Scientist: The target is a LysM domain protein from Eubacteriales.

Target sequence: MVVLSLSVSILFHNFSALAERPQTYKYYTEVRVERGDTLWDIATEHITEEYRSINEYIREIKEINHLGATLQYGQVLTIPYYSDVKK

Starting minibinder: SEEEEIEAIFSRIFDKVREKLARRVAAGEISEEAAKRKYRILAVLLRQDRDSALRDPELRKELLDIAREGLKSP

Backbone model:
Amino acid sequence: MVVLSLSVSILFHNFSALAERPQTYKYYTEVRVERGDTLWDIATEHITEEYRSINEYIREIKEINHLGATLQYGQVLTIPYYSDVKK
Amino acid sequence: SEEEEIEAIFSRIFDKVREKLARRVAAGEISEEAAKRKYRILAVLLRQDRDSALRDPELRKELLDIAREGLKSP
Repeated sequence: MVVLSLSVSILFHNFSALAERPQTYKYYTEVRVERGDTLWDIATEHITEEYRSINEYIREIKEINHLGATLQYGQVLTIPYYSDVKK
Repeated sequence: SEEEEIEAIFSRIFDKVREKLARRVAAGEISEEAAKRKYRILAVLLRQDRDSALRDPELRKELLDIAREGLKSP
């Protein structure tokens, strides 16, 4: 009885956790542009689930870094992302 | 048709993303579980971008330009 009751409770808690939207926190990291990198490469490597499109994320990266027409090898970009780990 | 071209571009991007993640796993750079998680995220976003390009002529050029940039990466 106790084992079955605990198993149901564990499944219920997991379902409840998936139904709730846990608080996520926005952080920033720095990424150095390597030879041959495109903004698409950098964006797809760092994007998190809170974004609804890759285009949306690239737009934000461009705004944060005041990017012009070209990316330069060795340039350091500030990249946003979300995490459920509070720091 | 333009619709078929959009589908083909995004199909190539799906393949490239899968191949790149597989290469990183084989190289030991990420775990198989991390690659599956990343692919899940990217697949959702790529499907949304494809659907937006199909539905919204005002976003189409921008979305296709971004997708074509993804095809240029190794």

However plausible, the structures and binding effects here are computed, not measured.

The first step is Ile9→Leu, in the binder's first helix, where isoleucine has no steady target contact. Any predicted binding penalty?

Colleague: Yes, a penalty. Leucine only grazes the target's Trp40, but the binder shifts, and its Lys16 replaces Lys20 in a salt bridge to the target's Asp41. That rearrangement may be the cost.

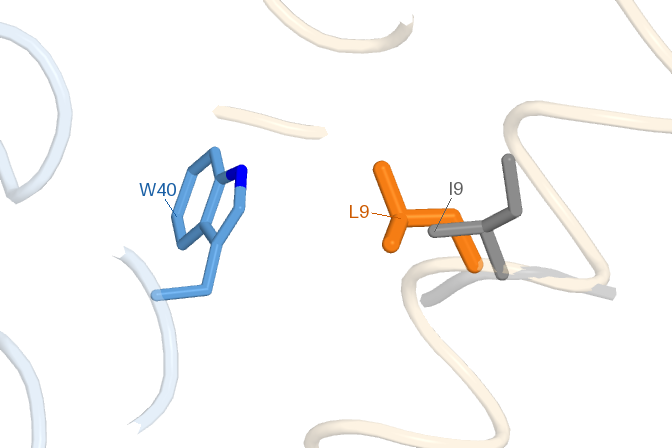
Ile9→Leu near Trp40, with the old side chain gray, the new one orange and target residues blue. The close-ups each come from a single predicted structure, whose polar contacts are dashed; some don't hold up in repeat predictions, and the text doesn't count them.

Scientist: Next is Lys38→Glu + Glu62→Pro. Lys38 hydrogen-bonds to the target's backbone at Thr44, Glu45 and Ile47, while Glu62 binds its Asn55 and Arg59. Does predicted recognition improve?

Colleague: No, it worsens greatly. Both replacements hardly reach their partners. Glutamate cannot donate lysine's hydrogen bonds, and proline forfeits a salt bridge and may strain the third helix. Either could be responsible.

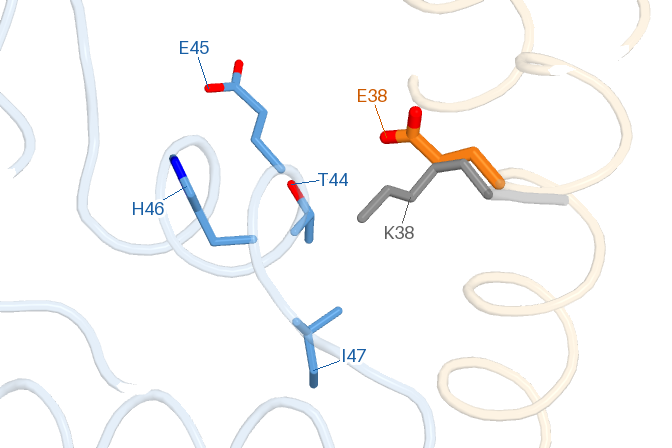
Lys38→Glu beside the target's Thr44, Glu45 and Ile47.

Scientist: Glu69 rests against the target's Trp40. Would Glu69→Tyr give the target a stronger partner?

Colleague: No, a weaker one is predicted. Tyrosine lies against the target's Ala69 instead, and the binder shifts much as before. The ring apparently cannot take glutamate's place.

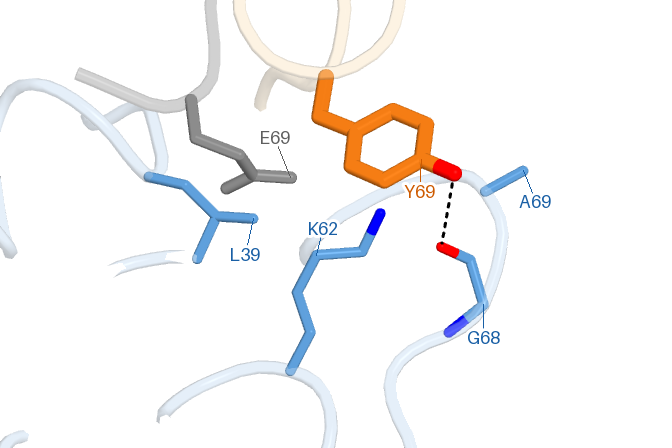
Glu69→Tyr near the target's Leu39 and Ala69.

Scientist: Leu45 nestles among the target's Ile47, Arg52, Ser53 and Ile54, and Ser73 hydrogen-bonds to its Asp41. How does Leu45→Lys + Ser73→Gly affect the bound state?

Colleague: The modelled complex is destabilised. Lysine keeps Ile54 and bonds to the backbone of the target's Tyr51, but glycine holds nothing and the pose moves. Lost packing, the lost serine bond or both may matter.

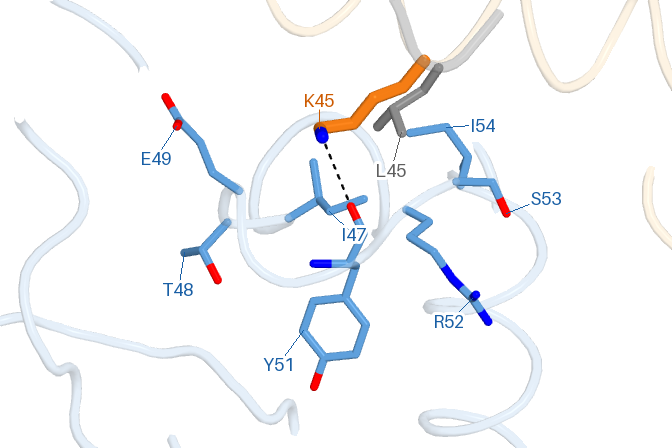
Leu45→Lys beside the target's Ile47, Tyr51 and Ile54.

Scientist: Assume Ile41→Arg + Leu45→Ile. Ile41 touches the target's Glu49, and Leu45 occupies that same patch around Ile54. Is binding predicted to drop?

Colleague: Yes, steeply, and no reliable binding arrangement emerges. Arginine might have paired with Glu49, but there are no trustworthy contacts to explain the result or separate the changes.

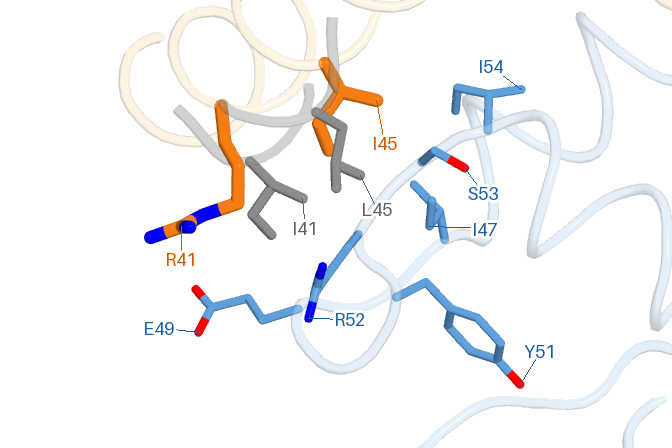
Ile41→Arg + Leu45→Ile with the target's Ile47, Glu49 and Ile54.

Scientist: Ile13 and Ile66 both touch the target's Trp40, and Ile66 also meets its Asn55 and Ile58. Does Ile13→Val + Ile66→Asn compromise binding?

Colleague: No, it's a predicted improvement, and becomes the current lead. In a shifted pose, valine keeps Trp40, while asparagine hydrogen-bonds to the target's Asn55, Lys62 and Leu39 backbone. The binder's Asp49 gains a bond to the Asn55 backbone. These polar links may help, though neither change is isolated.

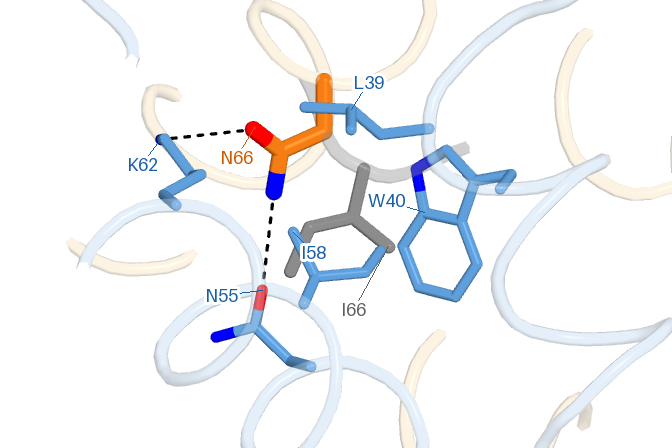
Ile66→Asn among the target's Leu39, Trp40, Asn55, Ile58 and Lys62.

Scientist: In the second helix, Leu42 leans on the target's Thr44. Any penalty from Leu42→Ile?

Colleague: None is predicted, and no bonus either, so the lead stands. Isoleucine keeps the contact, suggesting that this spot tolerates different branching.

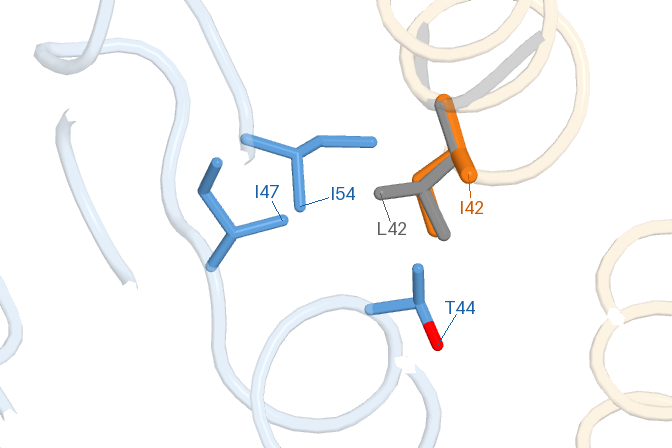
Leu42→Ile beside the target's Thr44.

Scientist: In the current lead, Glu69 touches the target's Gly36. Does Glu69→Trp improve recognition?

Colleague: No, predicted recognition is far poorer. Tryptophan settles against the target's Leu39, and the binder's Asn66 loses contact with Trp40. The bulky ring may disturb neighbouring packing.

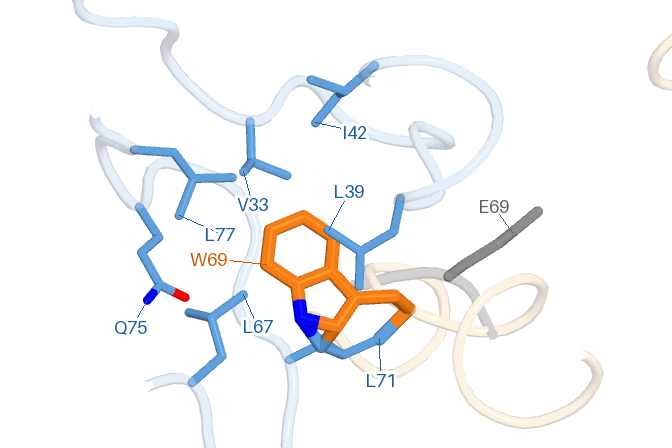
Glu69→Trp near the target's Val33, Leu39 and Leu71.

Scientist: Leu42 contacts the target's Thr44, and the binder's Leu71 shares a backbone hydrogen bond with the target's own Leu71. Would Leu42→Val + Leu71→Ala make a stronger partner?

Colleague: No, a roughly equivalent one in the predictions, so neither is kept. Valine retains Thr44, and alanine forms backbone bonds with the target's Gly36 and Asp37. The binder's Asn66 loses its hold on Trp40 and Asn55, so gains and losses may cancel.

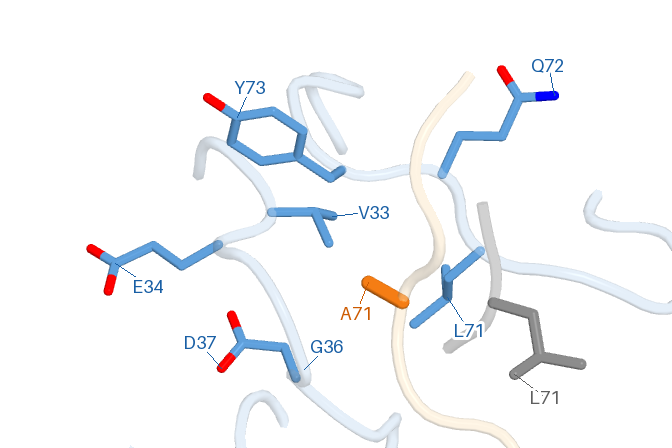
Leu71→Ala beside the target's Gly36, Asp37 and Leu71.

Scientist: Asp49 touches the target's Trp40 and hydrogen-bonds to its backbone at Ile54 and Asn55. What does Asp49→Val do to the bound state?

Colleague: It is severely destabilised in the model, leaving no dependable pose. Those target residues begin a helix, where exposed backbone NH groups welcome a carboxylate. Valine's side chain cannot accept hydrogen bonds, which probably explains the loss.

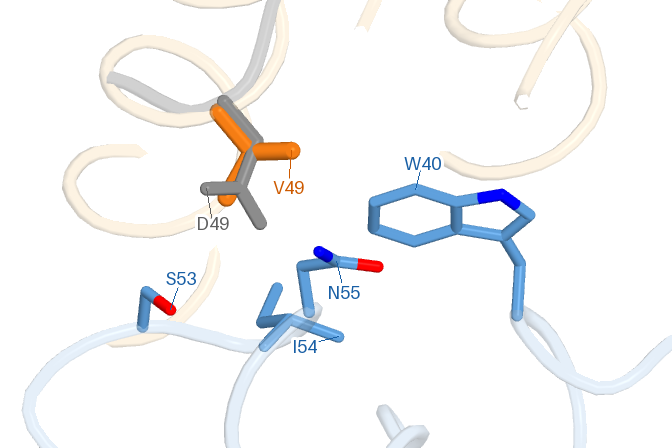
Asp49→Val laid onto the lead's pose, by the target's Ser53, Ile54 and Asn55.

Scientist: Suppose Asp49→Tyr + Glu69→Ile, replacing that backbone-binding aspartate and the glutamate beside the target's Gly36. Should binding drop?

Colleague: Yes, a large drop is predicted, again without a credible pose. Losing the aspartate could suffice, as the valine suggests, but Ile69 may contribute.

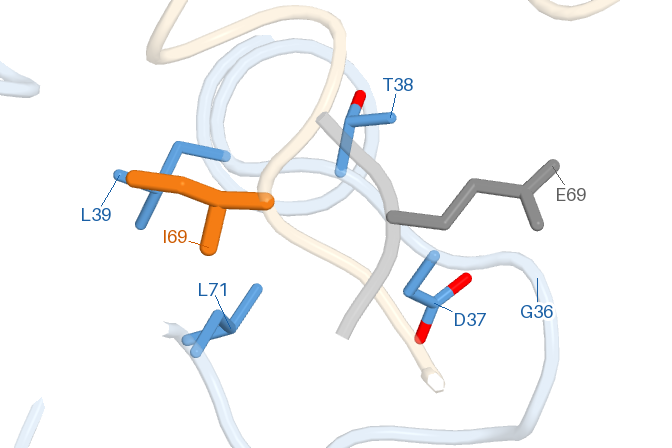
Glu69→Ile laid onto the lead's pose, near the target's Gly36 and Leu39.

Scientist: Val17 touches the target's Thr44, and Asn66 bonds to its Leu39, Asn55 and Lys62. Does Val17→Thr + Asn66→Tyr compromise binding?

Colleague: Yes, heavily, by prediction. Threonine only brushes Thr44. Tyrosine keeps the Lys62 bond but loses the other two, along with the Trp40 contact. It may be too large here, though the threonine could share the blame.

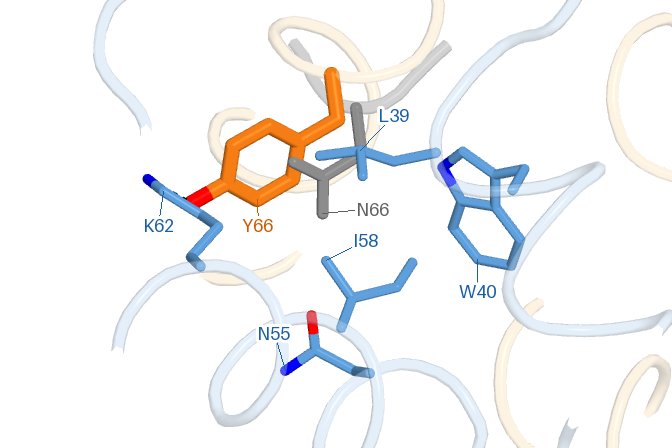
Asn66→Tyr among the target's Leu39, Ile58 and Lys62.

Scientist: Leu63 lies against the target's Trp40 and Asn55, with a backbone hydrogen bond to Trp40. Any penalty from Leu63→Gln?

Colleague: None; it's a predicted bonus, and this is now the current lead. Glutamine touches only Asn55, while the binder's Leu45 gains contact with the target's Ser53, and Asp49 with Ile54. The second helix may sit better, but glutamine's own contacts don't explain the gain.

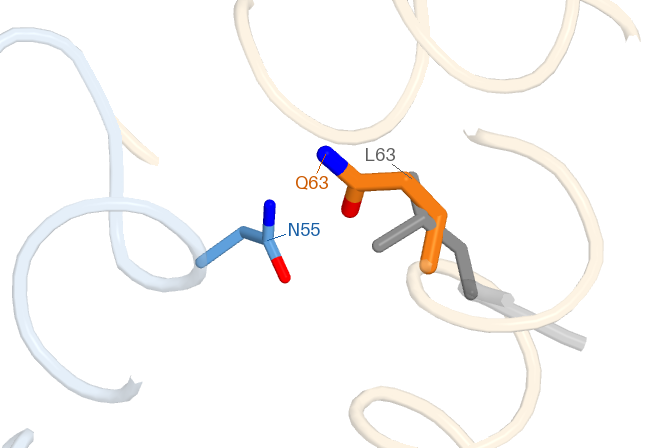
Leu63→Gln beside the target's Asn55.

Scientist: Glu69 now rests on the target's Thr38 and Trp40. Does Glu69→Asp improve recognition?

Colleague: No, computed recognition worsens. Aspartate loses both contacts, and the binder shifts, giving up Lys20's salt bridge to the target's Asp41. With the charge unchanged and both larger rings also faring worse, glutamate's reach and slim shape seem to matter.

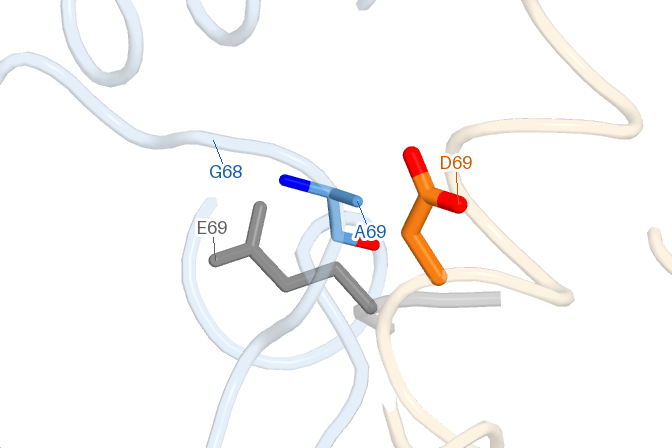
Glu69→Asp near the target's Gly68 and Ala69.

Scientist: Ile41 touches the target's Glu49, and Leu42 its Thr44. Would Ile41→Phe + Leu42→Tyr give it a stronger partner?

Colleague: Yes, a stronger one is predicted, making this the current lead. Phenylalanine spreads across the target's Ile47, Thr48 and Glu49. Tyrosine packs against Thr44 and bonds to its backbone, while the binder's Lys38 releases the Thr44 and Glu45 backbone. Broader coverage plausibly helps, though the credit belongs to the pair.

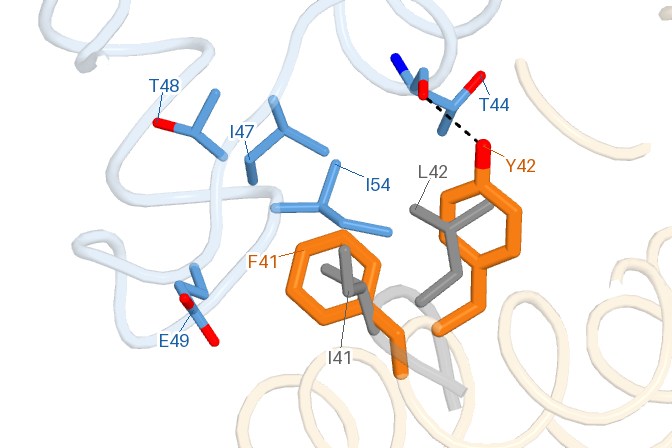
Ile41→Phe + Leu42→Tyr against the target's Thr44, Ile47, Thr48 and Glu49.

Scientist: Gly70 skims the target's Trp40, and Ser73 bonds to its Asp41. How would Gly70→Tyr + Ser73→Arg affect the bound state?

Colleague: It is predicted to be less stable. Tyrosine covers Trp40 and Asp41, and arginine touches the target's Thr38. But the serine's bond disappears and the binder's Leu46 leaves the target's Ile54, perhaps outweighing the new packing.

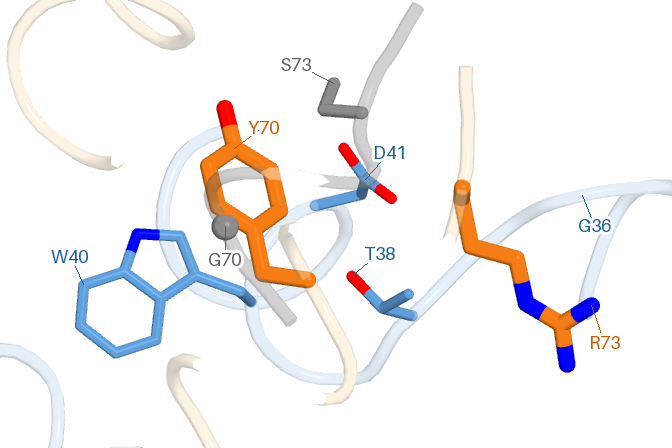
Gly70→Tyr + Ser73→Arg near the target's Thr38, Trp40 and Asp41.

Scientist: Which design is best overall?

Colleague: The one carrying Ile13→Val + Ile41→Phe + Leu42→Tyr + Leu63→Gln + Ile66→Asn. It is predicted to bind far better than the start, with a confidently modelled interface.

Final sequence: SEEEEIEAIFSRVFDKVREKLARRVAAGEISEEAAKRKYRFYAVLLRQDRDSALRDPELRKEQLDNAREGLKSP

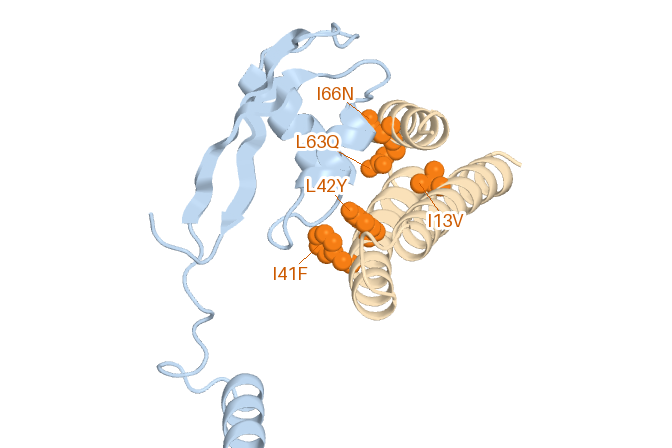
The final complex, with the target pale blue, the binder pale orange and changed side chains as orange spheres.

Scientist: So what does this target want from a binder?

Colleague: The predictions favor a second helix with Asp49 capping the target's backbone at Ile54 and Asn55, leucines at 45 and 46 against its Ile54, and the aromatic pair at 41 and 42 covering its Thr44 and Ile47 to Glu49.

Around the target's Trp40, they favor compact, nonpolar Val13 and slender Glu69. Polar Glu62 and Gln63 meet its Asn55, with Glu62 also pairing with Arg59, and Lys20 and Ser73 hold its Asp41. Small, polar Asn66 stays, although its final contact is only with the target's Ile58.

They argue against replacing Asp49, or putting a ring or a shorter acid at 69. Proline at 62, tyrosine at 66 and replacements of Leu45 or Ser73 also look unfavorable, but that evidence comes only from paired changes.